Designing a nanobody against a Crp/Fnr family regulator

The target is a Crp/Fnr family transcriptional regulator from Flavobacteriaceae.

Target sequence: MIKRSEKMQYEFDRLLDDLKNENEDAFNELLGIYKQGSCRKGETLIQIHKPCTNLYWITSGIVKQYQDREDGTRYTKWFVFEGDLLSSPHSFKFGDPSSEGAEALEDCEFMYMSRADGDALCEKYSCVNTFFKLLAELYFIEANARVFFMQAYSAKEKYDHIMKYNSHMLLRLPQKEIASFLGIRKETLSRIRKYS

Starting nanobody, numbered sequentially rather than by an antibody scheme: QVQLVESGGGLVQPGGSLRLSCAASRSTFELLFSGWYRQAPGKERESVASHANNGKTAYADSVKGRFTISRDNAKNTVYLQMNSLKPEDTAVYYCTTRFLFRLGESWGQGTQVTVSS

Backbone model:
Amino acid sequence: MIKRSEKMQYEFDRLLDDLKNENEDAFNELLGIYKQGSCRKGETLIQIHKPCTNLYWITSGIVKQYQDREDGTRYTKWFVFEGDLLSSPHSFKFGDPSSEGAEALEDCEFMYMSRADGDALCEKYSCVNTFFKLLAELYFIEANARVFFMQAYSAKEKYDHIMKYNSHMLLRLPQKEIASFLGIRKETLSRIRKYS
Amino acid sequence: QVQLVESGGGLVQPGGSLRLSCAASRSTFELLFSGWYRQAPGKERESVASHANNGKTAYADSVKGRFTISRDNAKNTVYLQMNSLKPEDTAVYYCTTRFLFRLGESWGQGTQVTVSS
């Protein structure tokens, strides 16, 4: 989503290869505990106030992550594309009702793994536990970068960044979703796009 | 250590054709989403074509009807057939692919396409 450094991309590229090279049985079992699923545009994968017991990998489509304020105002948190991981981390870790929601913006296909299946595999293979630790570290670095992006950039600077590093978002997402993500009105987005 | 290896760029006259390919080295992983992007000098990179895992394709308006994206899953190779080329198509073309369980996009190094008389 945000541009990854070459170091980050290298680390992501080698995670599964390193697991496979270390223990091919562990690698094959990890692939084997994922189940396949699908949903239609507008359906939810993660419901606010329900536990999120699965880790998802989107294989086709786009998913919007969001949270609501106490006054009911909904804020777009992020967009999840093919190959990307989707979860509600606090709820997935602790089993608490999720403060986040996730909704399909188009028909989606995905793979998912339950927390229980993941834990069992981590107990069986220490290298699977290492794989998830490394994965979590990389996503933590990305999440930290997202905080700076959302907090420190103006709407125009965010838009310019999308144009430079993620222009596919502009082809695939409706204007209203892009505007919500930028924290601006649709009319303001139209003006920004006109002068970009 | 997966790398995307691009080929097929070059110099061509207006109205000509080129076929770009992008092969994944050591590709034990399923392609999920593939795209072709281009960047002309002094311009922002733009998406040209995309191919989703479910077979759906999308094209920028500027290339619709002239460019065709396709892929061969057995070879983990993505193609861009470019017909009726125009000088405006001159750019470095980049292939990008997302793989199953490889978090994030892999990018090629780019291949130059030049359309001029």

All structures and binding effects described here are computed predictions, not measurements.

1. The first trial makes two swaps in the binder's CDR3, R102S and L103F. R102 contacts target D13 and forms a salt bridge with D17, while L103 rests against target F12, L135 and Y139. The predicted consequence is stronger binding, and both swaps carry forward. S102 gives up the salt bridge, and F103 trades target Y139 for L15 and W57. A ring probably fills this hydrophobic pocket better than leucine, though either swap may contribute.

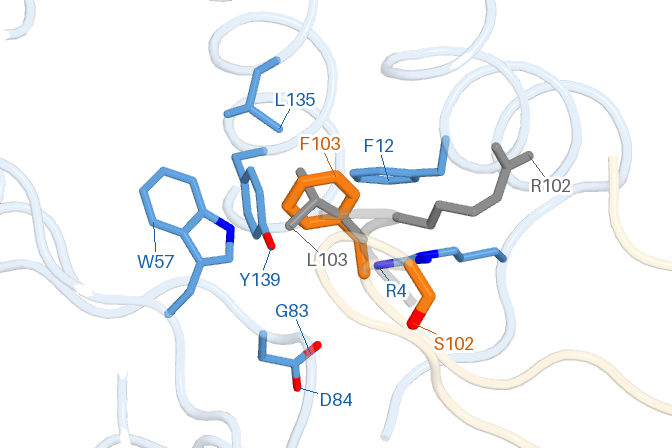
L103F and R102S, with old side chains gray, new ones orange, and target residues including F12, W57 and L135 blue. Each close-up shows one of several predicted models, with close polar atoms joined by dashes; the text follows the consensus of the predictions, so the two can differ.

2. Next come F33T in CDR1 and F101L in CDR3. F33 lies against target E82, H168 and R172, and F101 against target L16, L31, Y34 and W57. Here is what the pair does: it lowers predicted affinity, so it is dropped. T33 keeps only target E82, and L101 loses target L16 and Y34 while gaining M111. The smaller side chains likely cover less surface.

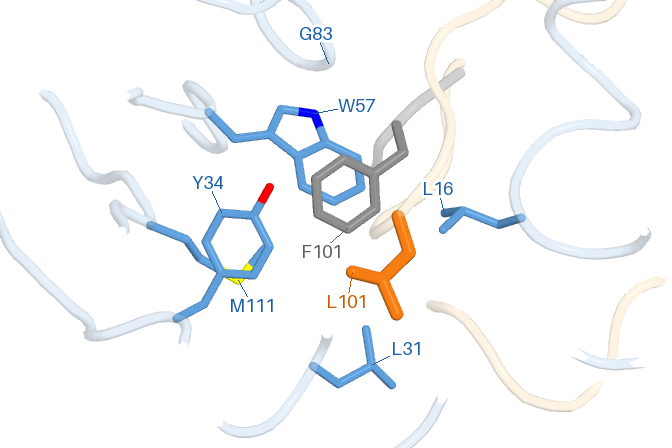
F101L among target L16, L31, Y34, W57 and M111.

3. This trial combines L32A in CDR1 with F101H and S106Y in CDR3. L32 leans on target T59 and E82, F101 occupies its hydrophobic patch, and S106 grazes target D13. Predicted affinity falls far below that of the best design so far. The variant cannot be placed reliably, but trimming a leucine and putting a polar ring among nonpolar neighbours are plausible costs.

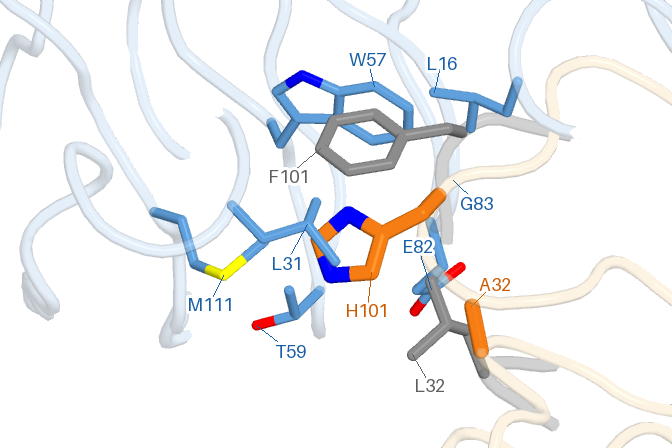
F101H and L32A with target L31, W57, T59 and E82.

4. The swaps are F29V in CDR1, and F103M and E105D in CDR3. F29 touches target L16, F103 fills its pocket, and E105 skims target Q9, Y165 and H168. The modelled consequence is weaker binding. V29 nearly loses target L16, D105 stays peripheral, and M103 exchanges target L15 and L135 for L85 and Y139. Removing the rings may loosen the packing.

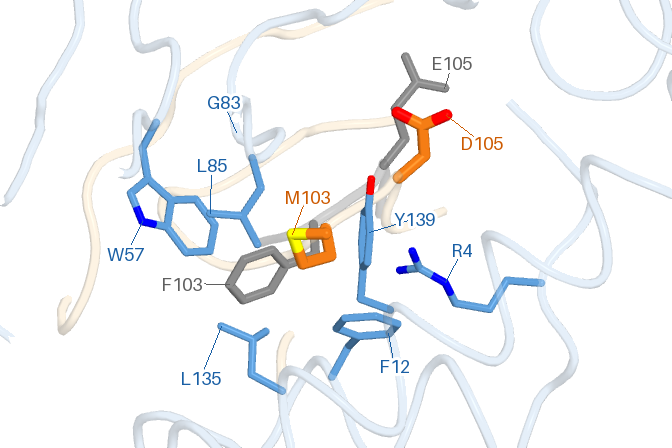
F103M and E105D with target F12, W57, L85 and Y139.

5. S50W in CDR2 accompanies R98H in CDR3. S50 just reaches target L171 and R172, while R98 forms a salt bridge with target D84 and a hydrogen bond to the E82 backbone. Together the swaps sharply lower predicted affinity, and no dependable binding pose emerges. Histidine, shorter and mostly neutral, probably cannot replace arginine beside an acid, and tryptophan may crowd its site.

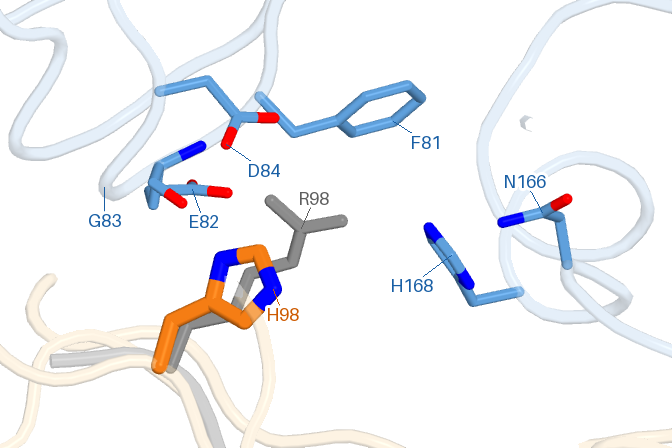
R98H near target E82, G83 and D84.

6. This trial makes S50T and Y59F in CDR2, along with R98F. S50 and Y59 both brush target L171, and R98 pairs with target D84. The computed affinity trails that of the best design so far by a wide margin. The new contacts are uncertain, but losing the charge of R98, as in trial 5, is a likely cause.

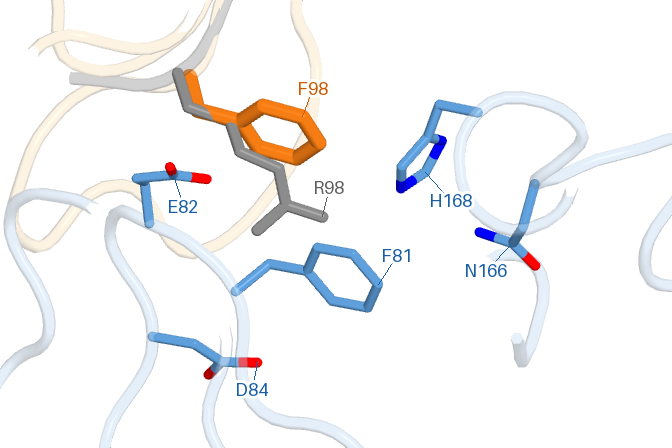
R98F near target F81, E82 and D84.

7. Y59F returns, now with L100Q and F101W in CDR3. Y59 lies at the edge of target L171, L100 touches target M111, and F101 sits among target L16, L31, Y34 and W57. The predicted consequence is much stronger binding, and this becomes the best design so far. W101 keeps those neighbours and adds target M111, F59 and Q100 keep their predecessors' contacts, and binder N53 gains a hydrogen bond to target S60. Fuller coverage by the larger ring is a reasonable explanation, although the trial does not isolate it.

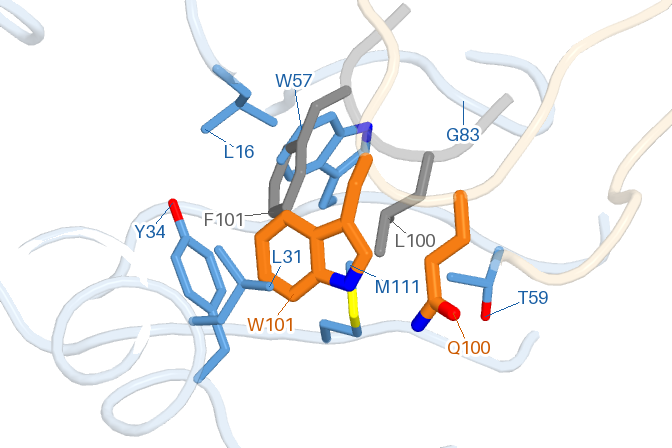
F101W and L100Q with target L16, L31, Y34, W57 and M111.

8. F33R and F103I are tried on this new background. F33 now contacts target H168 and R172, and F103 is surrounded by target F12, L15, L16, W57, F131 and L135. The pair greatly reduces expected affinity. With no trustworthy pose, contacts cannot explain the loss, though a short, branched isoleucine may underfill the ring's pocket.

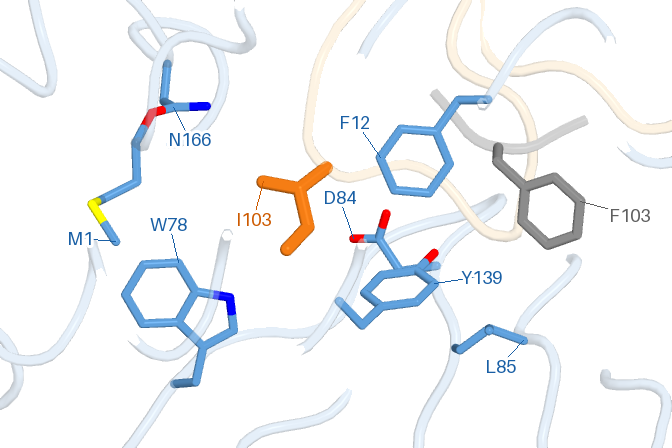
F103I laid onto the earlier design's pose, with target F12, L85 and Y139.

9. Three adjacent swaps follow: W101F, S102P and F103L. W101 and F103 both press on target W57, which S102 only grazes. Modelled affinity falls well short of the best design so far, a large loss. F101 keeps the same partners as tryptophan and P102 touches little, but the L103 side chain retains only target F12 and L135. Reduced burial probably matters, and proline may also strain the loop.

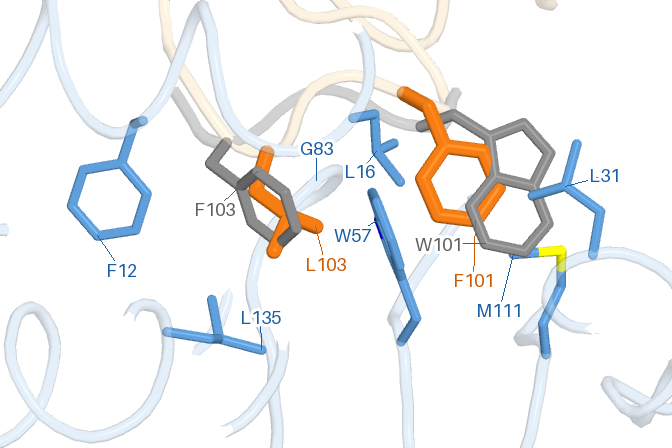
F103L and W101F with target F12, L31, W57 and L135.

10. This trial makes N53E in CDR2, with R98N and Q100M. N53 hydrogen-bonds to target S60 and the T59 backbone, R98 pairs with target D84, and Q100 rests on target M111. The computed consequence is much weaker binding, with the binder's placement unresolved. Removing a positive charge and adding a negative one likely suits the region around target E82 and D84 poorly.

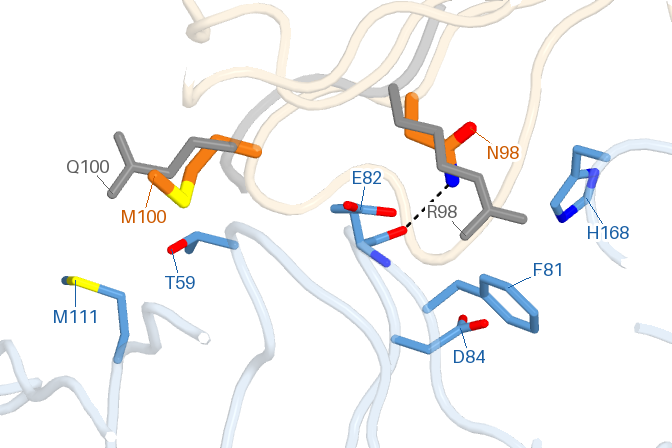
R98N and Q100M with target T59, E82, D84 and M111.

11. W101F is paired with F103V. W101 covers the patch around target L31 and Y34, while F103 fills the neighbouring pocket. Here is the effect on the binder: predicted affinity drops steeply. V103 loses target L15, L16, F131 and L135 while picking up Y139. F101 keeps its partners and binder F29 gains hydrophobic contacts, but these apparently cannot make up for the smaller CDR3 side chains.

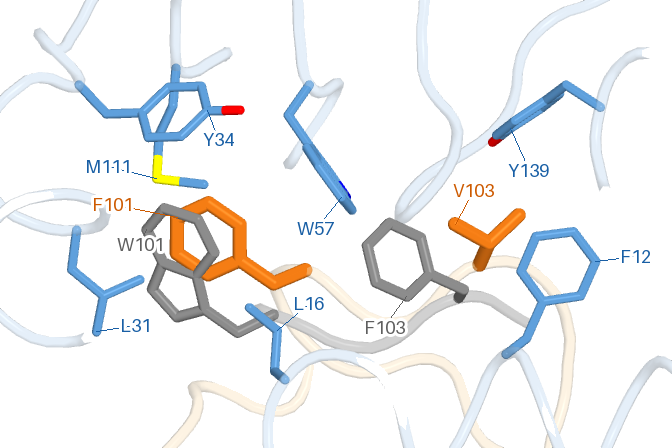
F103V and W101F with target F12, L31, Y34, W57 and Y139.

12. The swaps are L32Y, K56N in CDR2, and W101M. L32 contacts target T59 and E82, K56 just reaches target E106, and W101 lies against target W57 and its neighbours. Expected affinity is far below that of the best design so far. Y32 and N56 keep the old partners, but M101 loses target W57, and binder N53 loses its bond to target S60. A flexible chain seems a poor substitute for a broad, flat ring.

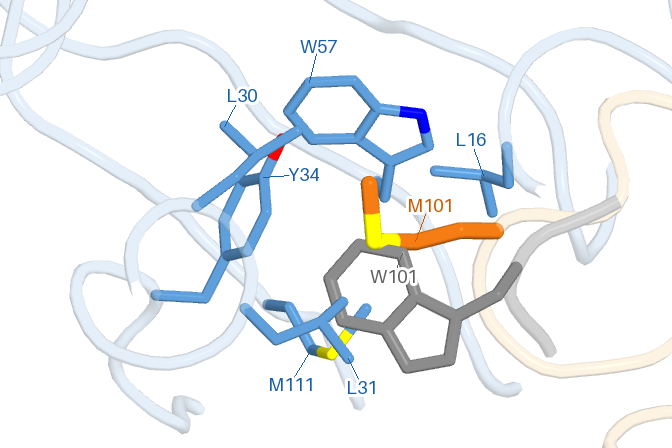
W101M among target L16, L31, Y34, W57 and M111.

13. S102W comes with E105N. Both old residues make only glancing contact, S102 with target W57 and G83, and E105 with target Q9 and H168. The predicted consequence is greatly weakened binding. W102 hydrogen-bonds to target D13 and the N105 backbone to target Q9, yet binder N53 loses its bonds to target T59 and S60. The added bulk may shift the binder, so that local gains cost contacts elsewhere.

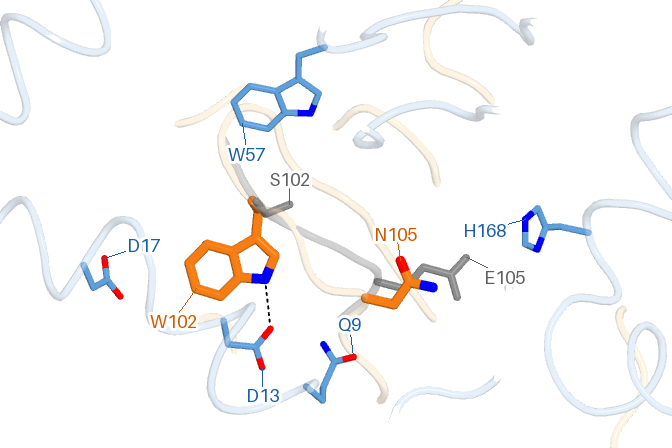
S102W and E105N with target Q9, D13 and W57.

14. Two CDR1 swaps follow, R26N and F33Y. R26 forms a salt bridge with target D17, and F33 rests on target H168 and R172. The pair leaves predicted affinity about unchanged and is not adopted. N26 has no lasting contact and Y33 touches the target only lightly, while binder F29 gains target L31. The salt bridge may be worth little, or its loss may be offset.

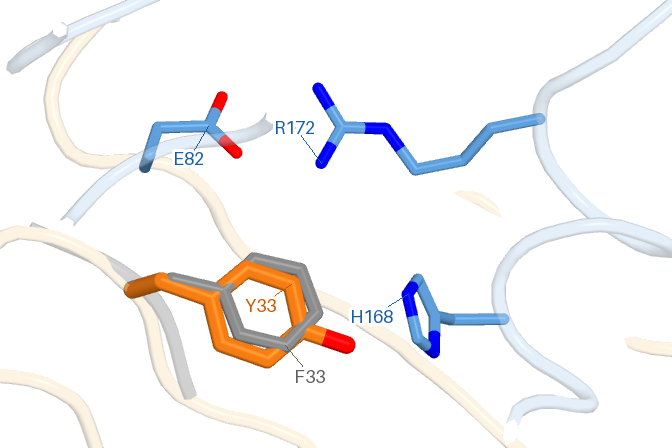
F33Y beside target E82, H168 and R172.

15. A52V and N54R in CDR2 join S102W. A52 skims target E82 and R172, N54 hydrogen-bonds to target E106, and S102 sits lightly by target W57. Computed affinity lags far behind that of the best design so far. The pose is too uncertain to read, but a second loss involving W102 suggests that bulk fits poorly between the CDR3 rings.

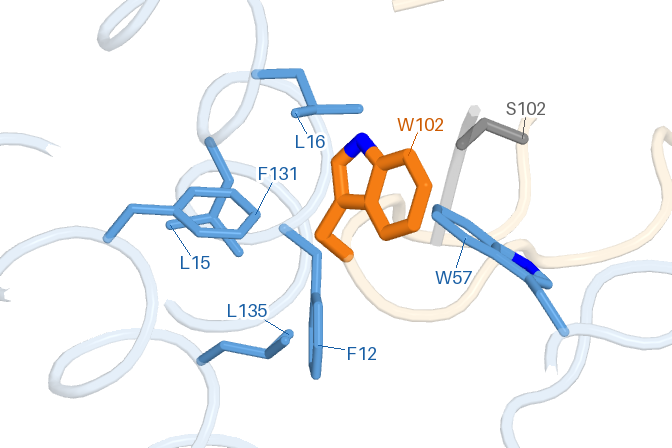
S102W laid onto the earlier design's pose, with target F12, L16 and W57.

16. This trial combines S50T, F59S and F103L. S50 and F59 brush target L171, and F103 reaches target L15, L16, F131 and L135 in its pocket. The modelled consequence is weaker binding. T50 gains target H168 and S59 stays marginal, but L103 loses those pocket residues, touching target F12, W57 and L85. Removing the ring is again the likely cost.

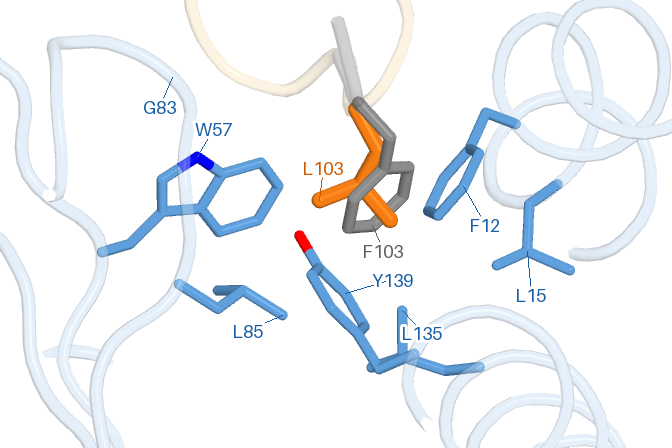
F103L among target F12, L15, W57, L85 and L135.

17. The swaps are F33R, S50V and, in CDR3, G104Q. F33 lies against target H168 and R172, S50 hardly reaches target L171 and R172, and G104 grazes target R4. Here is what they do: they raise predicted affinity, and all three carry forward. R33 forms a salt bridge with target E82 despite the like charge of nearby R172, and V50 settles against target H168 and R172. Q104 hydrogen-bonds to target R4, D13 and the Q9 backbone. Each could help, and the tolerance of R33 here points to F103I as the likelier problem in trial 8.

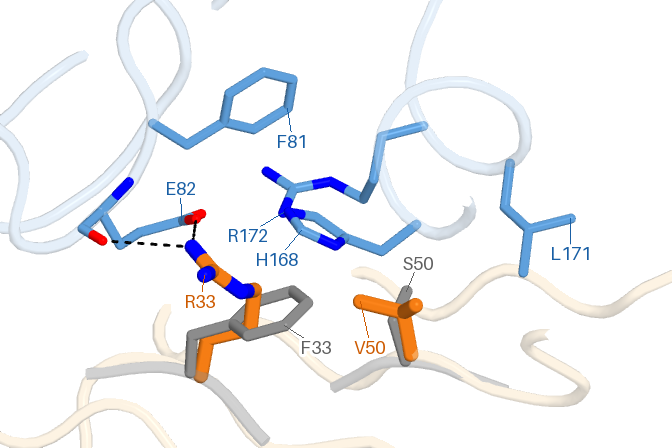
F33R and S50V with target E82, H168, L171 and R172.

18. R33I, F59Y and F103W are tried together. R33 pairs with target E82, F59 skims target L171, and F103 occupies its pocket. Predicted affinity trails far behind that of the best design so far. I33 loses the salt bridge, Y59 changes little, and W103 exchanges target L16 and F131 for L85 and Y139. Binder N53, R98 and Q104 also lose hydrogen bonds, so an oversized ring may displace the binder and compound the lost charge.

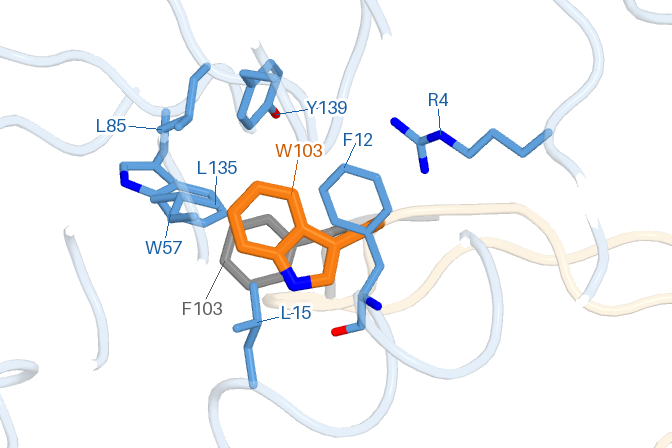
F103W among target F12, L15, W57, L85, L135 and Y139.

The best design overall comes from trial 17. It carries F33R, S50V, Y59F, L100Q, F101W, R102S, L103F and G104Q, and is predicted to bind far better than the start, with a confidently modelled interface.

Final sequence: QVQLVESGGGLVQPGGSLRLSCAASRSTFELLRSGWYRQAPGKERESVAVHANNGKTAFADSVKGRFTISRDNAKNTVYLQMNSLKPEDTAVYYCTTRFQWSFQESWGQGTQVTVSS

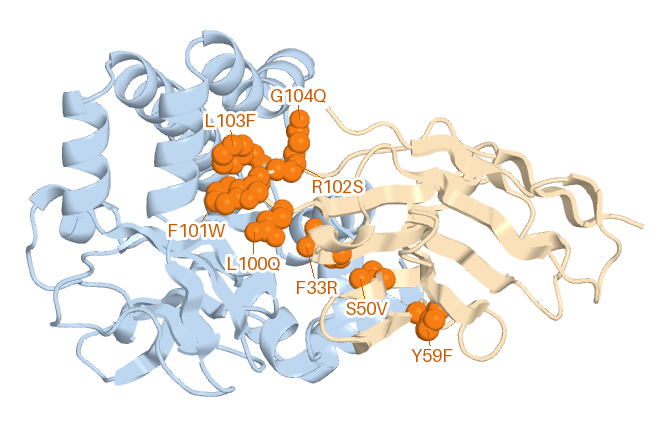
The final complex, with the target pale blue, the binder pale orange, and side chains that differ from the start as orange spheres.

What does this target want from a binder? Because the swaps come in groups, each preference is an inference. Above all, the predictions favor two aromatic residues in CDR3: tryptophan at 101, against target L31, Y34, W57 and M111, and phenylalanine at 103, in the pocket lined by target F12, L15, L16, W57, F131 and L135. A small serine suits position 102 between them.

Around this core, the predictions favor arginines at binder positions 98 and 33, facing target D84 and E82. They also favor hydrogen-bonding amides at 53, for target T59 and S60, and at 104, for target R4, Q9 and D13, along with a compact valine at 50. The changes to avoid are those that recur with predicted losses: removing R98, shrinking the side chain at 101, putting tryptophan at 102, and replacing F103 with an aliphatic chain. On thinner evidence, a larger ring at 103 is disfavored too.